# Fitting a nanobody to the helix and strand surface of HypA

The surface this nanobody covers on HypA, a bacterial hydrogenase maturation factor, lies where a helix runs alongside a beta strand. Leucine, isoleucine and valine side chains line the seam, with polar residues along its edges and a short loop at one end.

The target sequence: MHEASIVQSLIDLVRENVPEGSRVRKVHVRVGLLTGISPDSMQFYFEILREGTPCEEADLAVALEPLKAECESCGRQMMLDEPLWLCPHCGGSRLRFANGDELNLSSIEVEDGENLHA

The starting nanobody: QVQLQESGGGLVQPGGSLRLSCAASGLISVVNSMSWYRQAPGKERELVATTKALSSRTQYADSVKGRFTISRDNAKNTVSLQMNSLKPEDTAVYYCNLKESTIISSTEYWGQGTQVTVSS

This is the structural model for those sequences.
């Protein structure tokens, strides 16, 4: 259960980063397209694992990060909403990705009006 | 890669004050903490104060509570330690520390240290 252990680590990370006694309203995460992680599976496990934690009544928002890619054949740079292995411009097979492994907590919304983000 | 730049150490008489500063540069995860540690000769390194990027929470070693204040500028990723009512026991090399986290991993960075000497 890869997503289950990721969601447990997320909940632990939230607990470590909120004021003691906080009630969390919303947790925002960014997930890279090359991780293979299902947002729906994260939602499912979050609803199970949040019980008895500061996240007990929180919503989870999962955003998939677009891929930054460069084709080494034609030199074009592009942003992709799904992993592609062939360049959509020239058909070349040498795409290089600059990201895709993101698994980041990006912000936390807590009750009493405090948002915890950069 | 993250780099830490410390400043503000020096020699001061007992009862005096110093302000340490540490600036982090490079790409830094929004989930991070910045801390001050210190190491006196012949002793283990100890945490002095810490603050987190995502919350206003701070923590202090008991030996410095009420005398030291940590503060942070999240826009500049800069942390300061205001040290008041200094004692000879505060003499140590003070190190800036940054720990950043993803959901599944963490990475720690250390500054080179700045000497604080409290002596008559």
């Amino acid at each position: 259960m890869h997503e289950a252990s990721i969601v447990q680590s997320l909940i632990d990370l939230v607990r470590e980063n909120v004021p003691e006694g906080s009630r969390v309203r919303k947790v925002h995460v960014r997930v890279g397209l090359l991780t293979g992680i299902s947002p729906d599976s994260m939602q499912f496990y979050f609803e199970i694992l949040r019980e008895g934690t500061p996240c007990e009544e929180a919503d989870l928002a999962v955003a998939l990060e677009p891929l930054k890619a460069e084709c080494e054949s034609c030199g074009r740079q592009m942003m992709l909403d799904e992993p592609l292995w062939l360049c959509p411009h020239c058909g070349g097979s040498r795409l290089r990705f600059a990201n895709g492994d993101e698994l980041n907590l990006s912000s936390i919304e807590v009750e009493d009006g405090e948002n915890l983000h950069a | 890669q993250v780099q830490l730049q410390e400043s503000g150490g020096g020699l001061v008489q007992p009862g005096g004050s110093l302000r340490l500063s540490c600036a982090a540069s490079g790409l830094i995860s929004v989930v991070n903490s910045m801390s001050w540690y210190r190491q006196a000769p012949g002793k283990e390194r100890e945490l002095v104060a810490t603050t987190k990027a995502l919350s206003s929470r701070t923590q202090y070693a008991d030996s410095v509570k009420g005398r030291f204040t940590i503060s942070r500028d999240n826009a500049k990723n800069t942390v300061s330690l205001q040290m008041n009512s200094l004692k000879p026991e505060d003499t140590a090399v003070y190190y800036c520390n940054l720990k950043e986290s993803t959901i599944i991993s963490s990475t720690e960075y250390w500054g080179q240290g700045t000497q604080v000497t409290v002596s008559s």

Residues are numbered sequentially along each chain, without an antibody numbering scheme. All structures and changes in binding here come from computation, and none has been measured. Each variant is built on, and compared with, the best design so far, called the working design.

## Ile103Met

Ile103Met, in the binder's CDR3 loop, is predicted to leave binding about the same. Isoleucine nestles among target residues including Ile6, Leu10 and Val29, and forms a backbone hydrogen bond with the target's Leu103. Methionine preserves these interactions and also reaches target Met42, with no evident benefit. Isoleucine stays.

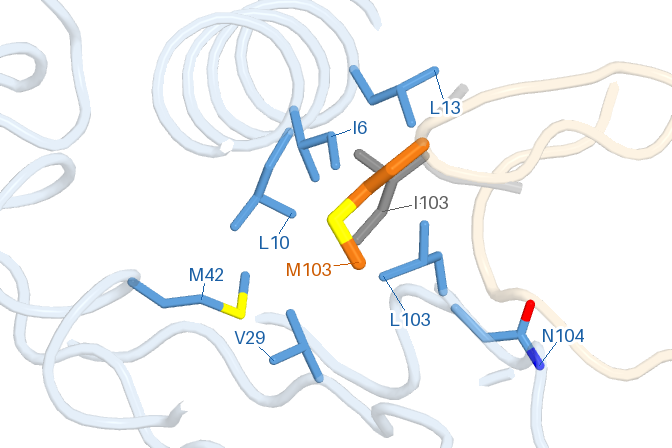
Ile103Met, with the old side chain gray, the new one orange, and target residues including Ile6, Leu10 and Met42 blue. Dashes in these pictures mark polar contacts in a single prediction; only those that persist from model to model count as bonds in the text.

## Leu54Arg and Ser56Val

Together, the CDR2 mutations Leu54Arg and Ser56Val are predicted to weaken binding. Leu54 lies against the target's Asn17, Leu105, Ile108, Leu116 and His117, of which arginine keeps only Leu116. Valine loses serine's faint contact with target Glu114. A charge probably suits the greasy patch around position 54 poorly, though neither mutation is tested alone.

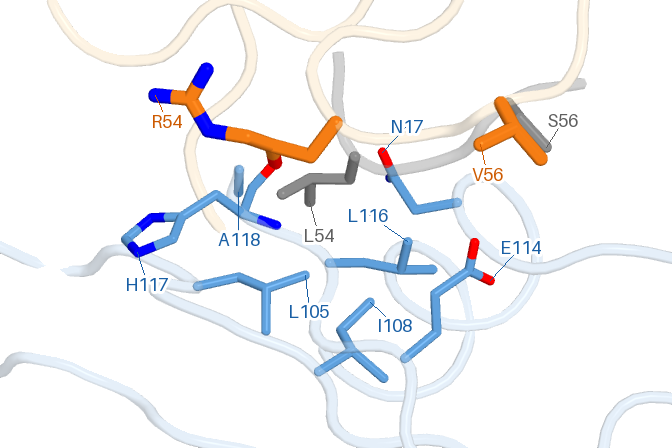
Leu54Arg and Ser56Val, with target Leu105, Ile108, Glu114 and Leu116.

## Val31Asp

Val31Asp, in CDR1, is predicted to diminish binding sharply. Valine has no consistent target contact here, yet with aspartate the nanobody cannot be placed reliably. Lost contacts at this position do not explain the result.

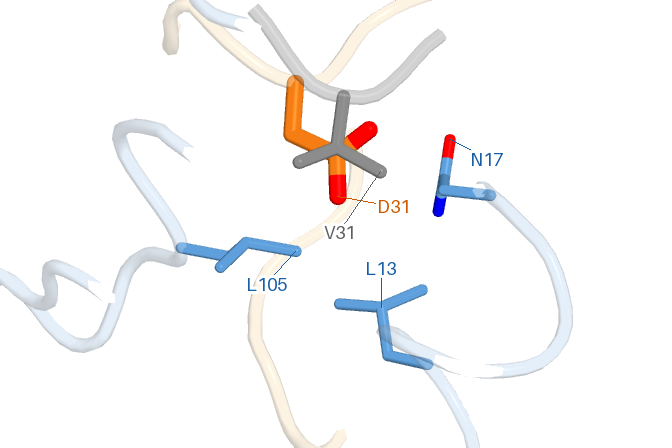
Val31Asp, with target Leu13, Asn17 and Leu105.

## Ile103Trp

The Ile103Trp variant is predicted to weaken binding greatly. Where isoleucine fits between the target's helix and strand, tryptophan yields no dependable model of the complex. Its double ring is probably too bulky for a site that accepts flexible methionine.

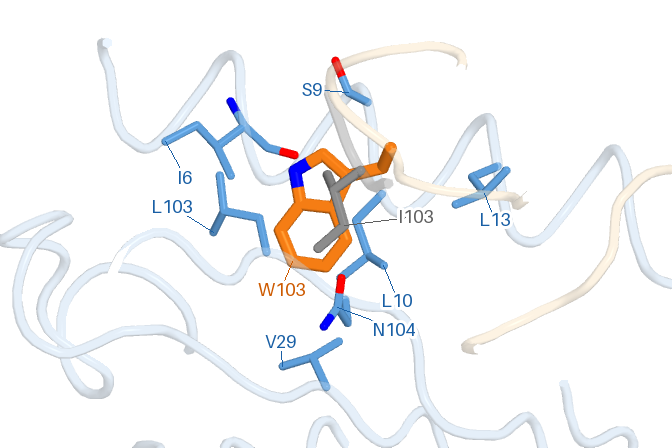
Ile103Trp, with target Ile6, Leu10, Val29 and Leu103.

## Lys52Thr and Ile103Lys

Combining Lys52Thr with Ile103Lys is predicted to diminish binding severely, and no convincing bound arrangement emerges. The first mutation removes a lysine that hydrogen bonds to the backbone of target Glu16. The second brings a charge to isoleucine's nonpolar site. Either could be costly.

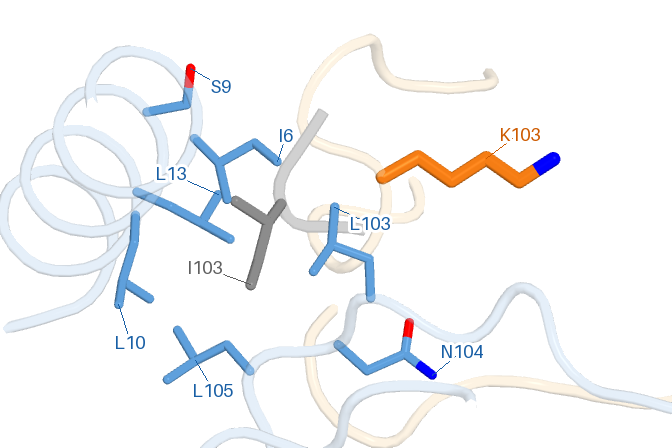
Ile103Lys, with the variant laid onto the earlier design's pose beside target Ile6, Leu10 and Leu103.

## Arg57Phe

Arg57Phe, in CDR2, is predicted to strengthen binding. Both side chains rest against Pro19 in the target's loop, but a flat aromatic face may match the proline ring better than a flexible, charged arginine does. Phe57 joins the working design.

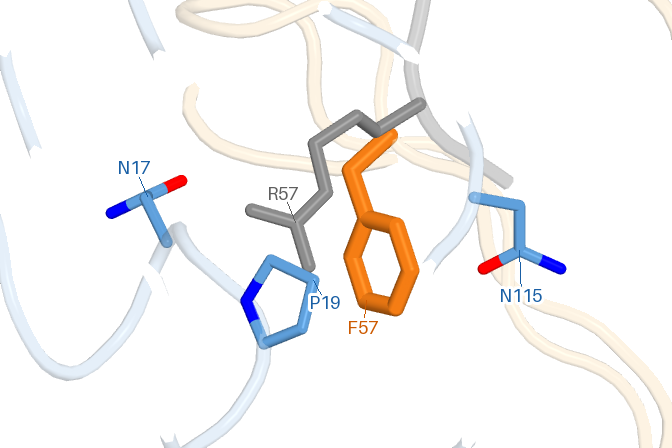
Arg57Phe, with the old binder laid onto the new pose beside target Asn17, Pro19 and Asn115.

## Ser29Leu and Ser55Phe

Pairing Ser29Leu with Ser55Phe is predicted to boost binding. Position 55 trades a hydrogen bond to the backbone of target Asn17 for broad contact with Asn17, Val18, Pro19, Ile108, Val110 and Leu116. Binder position 29, previously without a steady partner, only grazes target Asn104.

Elsewhere, binder Val31 now meets target Leu13 and Leu105, while binder Asn32, Leu54 and Phe57 lose contacts with Asn17, Leu105 and Pro19, respectively. Covering nonpolar surface at position 55 is a plausible source of the gain, but this variant cannot separate the mutations. Both carry forward.

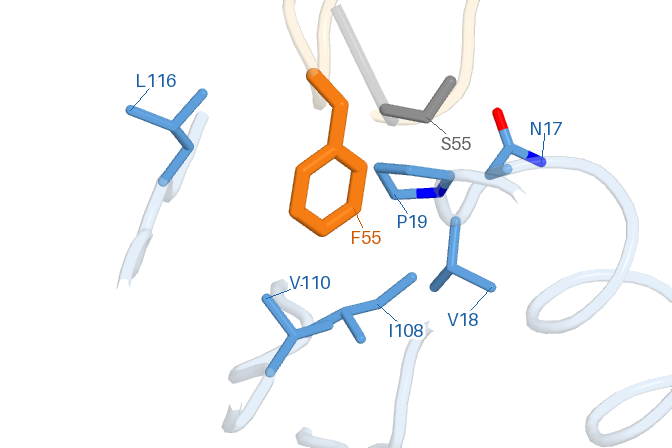
Ser55Phe, with the old binder laid onto the new pose beside target Val18, Pro19, Ile108 and Val110.

## Val31Asp on the updated design

Applied to the new working design, Val31Asp is again predicted to weaken binding drastically, leaving the nanobody's placement uncertain. This time the valine being replaced touches target Leu13 and Leu105. That suggests a reason for both results: aspartate would have to shed water beside leucines that cannot compensate its charge.

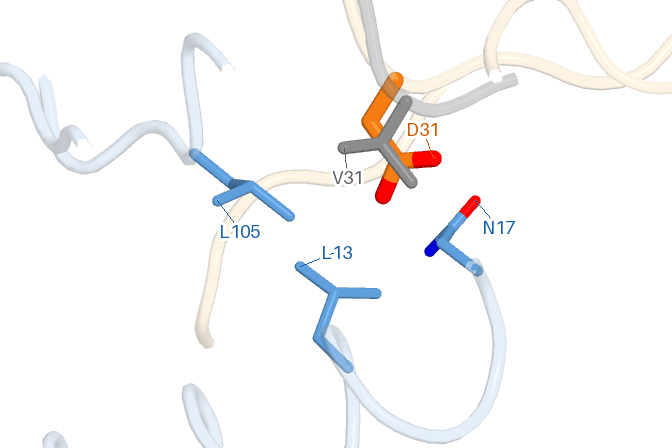
Val31Asp, shown with target Leu13, Asn17 and Leu105.

## Ile103Leu

Ile103Leu is predicted to diminish binding. Leucine retains the backbone hydrogen bond and contacts with target Ile6, Leu10 and Leu103, but loses Ser9, Val29 and Asn104. The two side chains are isomers, so the position of the branch appears to matter.

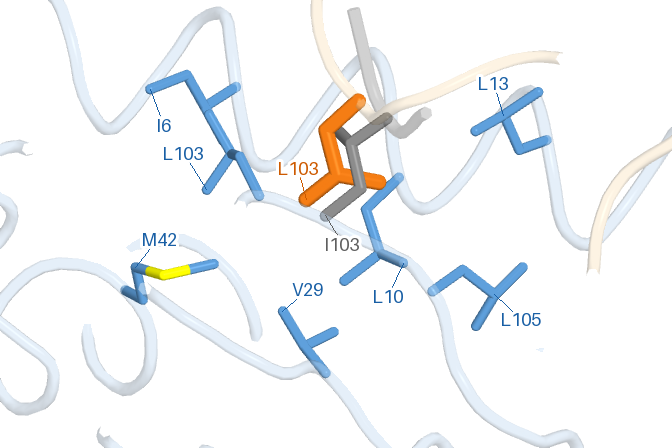
Ile103Leu, with target Ile6, Leu10, Val29 and Leu103.

## Leu29Ala and Ala53Pro

A variant carrying Leu29Ala and Ala53Pro is predicted to weaken binding markedly. The mutated residues give up only glancing contacts, with target Asn104 and Ala118. However, binder Val31 separates from target Leu13 and Leu105, even as other contacts form with Asn17 and Asn104. Proline's rigid backbone may reshape the loops, although its role is not isolated.

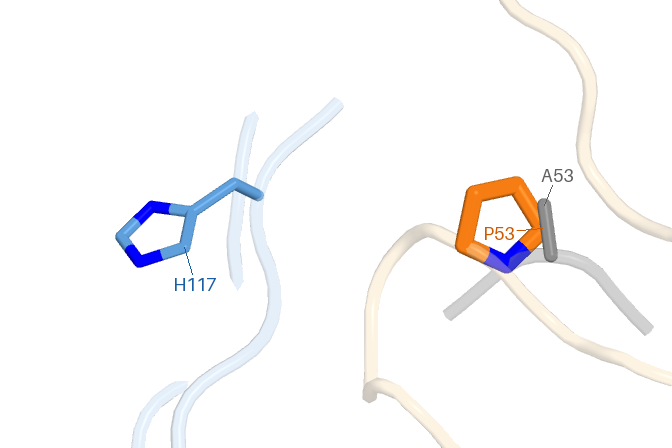
Ala53Pro, with target His117.

## Phe55Gly and Glu108Asp

Phe55Gly together with Glu108Asp is predicted to diminish binding. Lacking a side chain, glycine gives up the target's Val18, Pro19, Ile108 and Val110, and merely brushes Asn17 and Leu116. Binder position 108 has no lasting contact in either form, so the missing ring is the likelier cause.

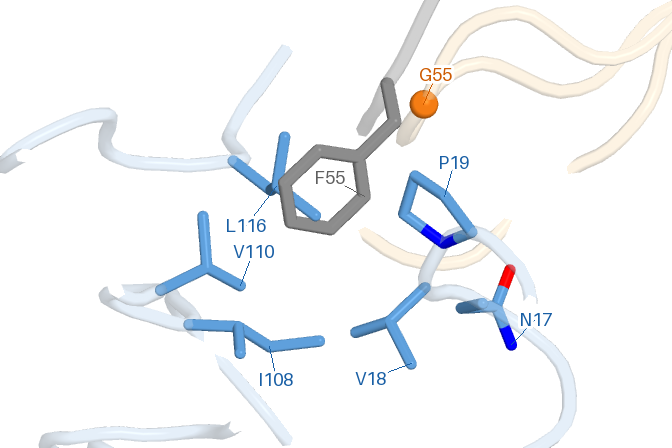
Phe55Gly, with target Val18, Pro19, Ile108 and Val110.

## Phe55Leu

The single mutation Phe55Leu is predicted to strengthen binding. Leucine covers less of the target than phenylalanine but keeps the nonpolar cluster of Val18, Ile108 and Val110. Meanwhile, binder Leu54 gains target Leu105 and Ser107, and binder Phe57 gains Asn17. The smaller side chain may let its neighbours settle closer. Leu55 enters the working design.

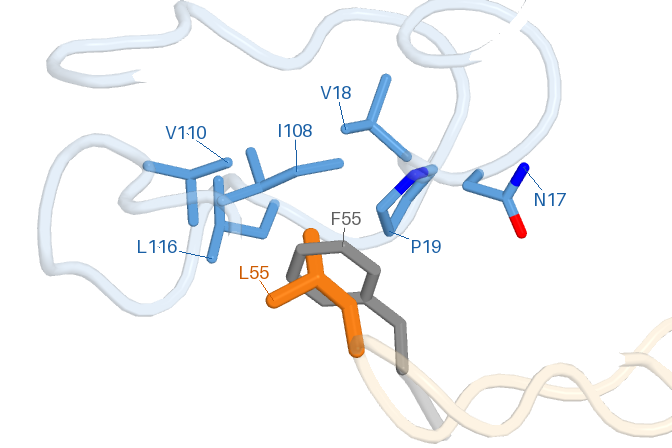
Phe55Leu, with target Val18, Ile108 and Val110.

## Leu55Asn

Leu55Asn is predicted to weaken binding substantially. Asparagine leaves target Val18, Ile108 and Val110 and hydrogen bonds to the backbone of Asn17, as the original serine did. The contacts just gained by binder Leu54 and Phe57 disappear too. Since asparagine is about leucine's size, polarity is the likely problem.

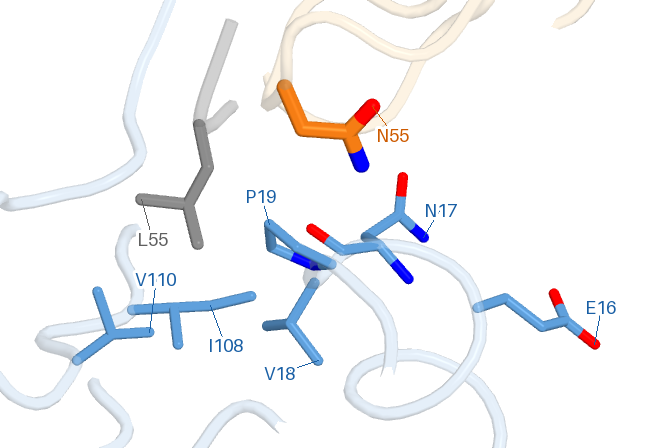
Leu55Asn, with target Asn17, Val18, Ile108 and Val110.

## Leu54Phe and Phe57Tyr

Introducing Leu54Phe and Phe57Tyr is predicted to diminish binding steeply. Position 54 keeps target Leu105 and Ile108 but exchanges Ser107 for Asn17. Tyrosine loses the hold that Phe57 now has on target Asn17, Val18 and Pro19, and binder Leu55 slips away from Ile108 and Val110. Extra bulk at either position may displace CDR2.

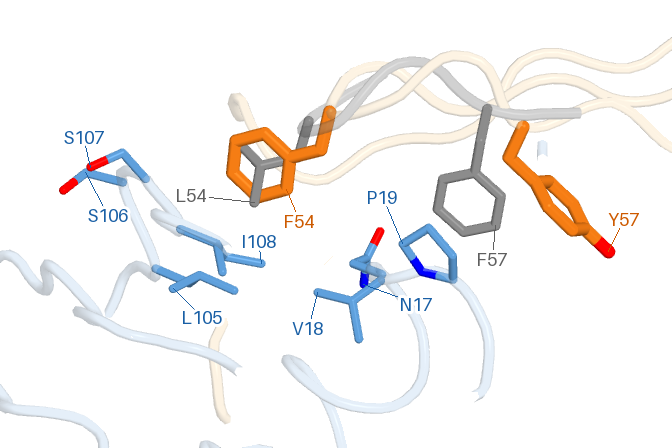
Leu54Phe and Phe57Tyr, with target Asn17, Pro19, Leu105 and Ile108.

## Val31Ile

Val31Ile is predicted to weaken binding. Isoleucine touches target Leu13 and Leu105 just as valine does, but binder Leu54 loses Leu105 and binder Leu55 loses target Ile108. One extra carbon in CDR1 may be enough to nudge CDR2 off the strand.

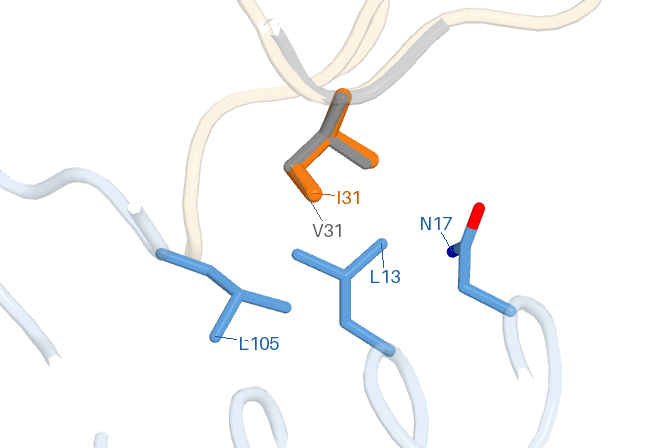
Val31Ile, with target Leu13, Asn17 and Leu105.

## Val30Ile and Ser101Asp

The combination of Val30Ile and Ser101Asp is predicted to diminish binding greatly. Position 30 extends its reach from target Ser106 to include Leu105 and Ala118, while binder Leu54 loses Leu105, Ser107 and Ile108. Aspartate only skims target Leu13, against which serine rested. Crowding along the strand and a charge beside leucine could both contribute.

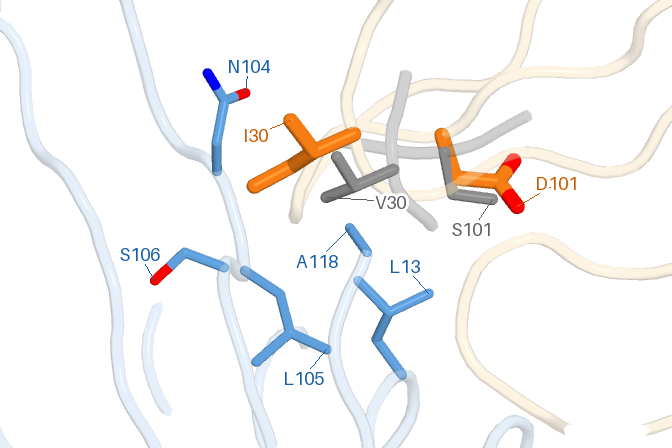
Val30Ile and Ser101Asp, with target Leu13, Leu105, Ser106 and Ala118.

## Ser101Thr

Ser101Thr, in CDR3, is predicted to weaken binding sharply. Contact with target Leu13 survives, but binder Leu55 loses target Ile108 and Val110, and binder Phe57 loses Asn17. The added methyl group may act as a wedge that shifts the nanobody.

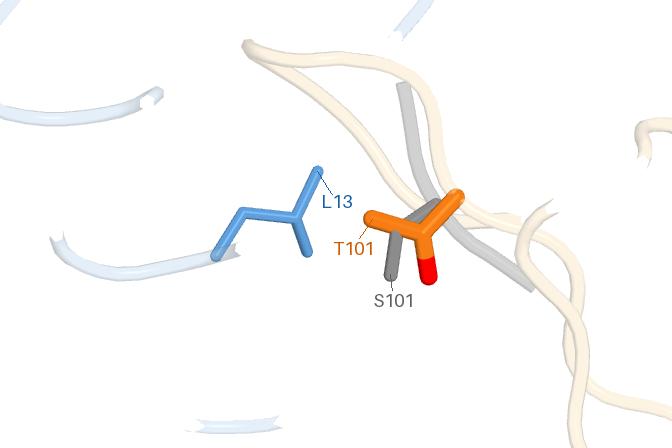
Ser101Thr, with target Leu13.

## Ser101Gly and Ile103Leu

Ser101Gly paired with Ile103Leu is predicted to diminish binding severely. Both original residues contact the target's helix, and without them no trustworthy complex is modelled. Ile103Leu alone was unfavorable on an earlier working design, and glycine may compound that by loosening CDR3.

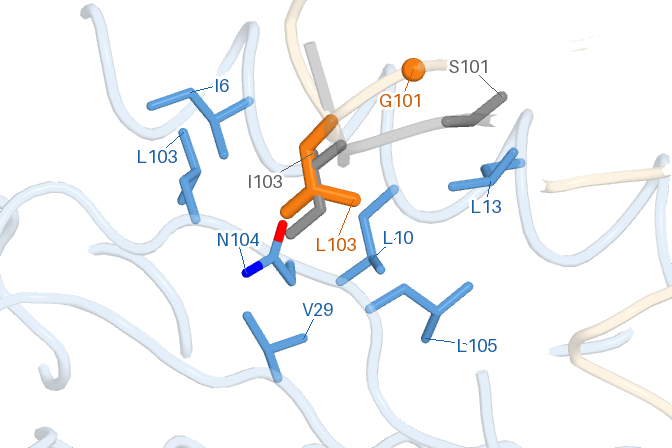
Ser101Gly and Ile103Leu, with target Ile6, Leu10, Leu13 and Leu103.

## The resulting design

The best design overall is the Phe55Leu variant, which differs from the start by Ser29Leu, Ser55Leu and Arg57Phe. It is predicted to bind far better than the starting nanobody, and its interface is modelled with confidence.

Its sequence: QVQLQESGGGLVQPGGSLRLSCAASGLILVVNSMSWYRQAPGKERELVATTKALLSFTQYADSVKGRFTISRDNAKNTVSLQMNSLKPEDTAVYYCNLKESTIISSTEYWGQGTQVTVSS

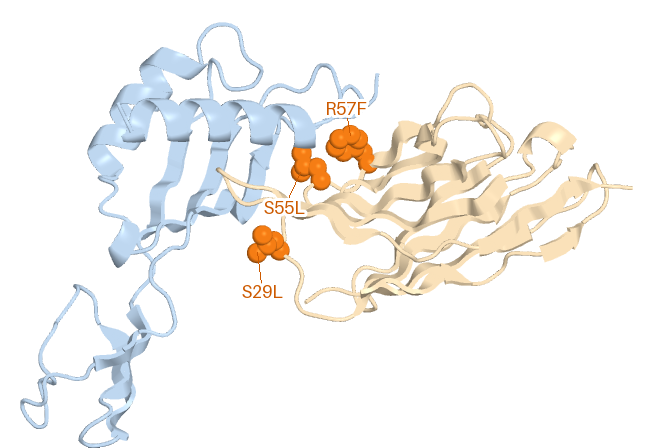
The final complex, with HypA pale blue, the nanobody pale orange, and side chains that differ from the start as orange spheres.

## What HypA wants from a binder

The predictions favor closely fitted nonpolar side chains along the seam between helix and strand. At one end, binder Ile103 sits among target Ile6, Leu10 and Val29 while its backbone pairs with the strand. Methionine is tolerated there, leucine fares worse and tryptophan far worse.

At the other end, the models favor binder Leu54 against target Leu105 and Ile108, Leu55 against Val18, Ile108 and Val110, and Phe57 beside Pro19. At position 55, hydrophobic contact appears more valuable than a hydrogen bond to the target's backbone. Binder Lys52 keeps its bond to target Glu16, though neither its contribution nor that of binder Leu29 is isolated.

In the middle, around target Leu13, the predictions prefer small, uncharged binder residues: valine at 31 and serine at 101. They argue against placing charges on the nonpolar seam, and against adding even one carbon at these two positions, where a mutation can keep its own contacts yet cost those of another loop.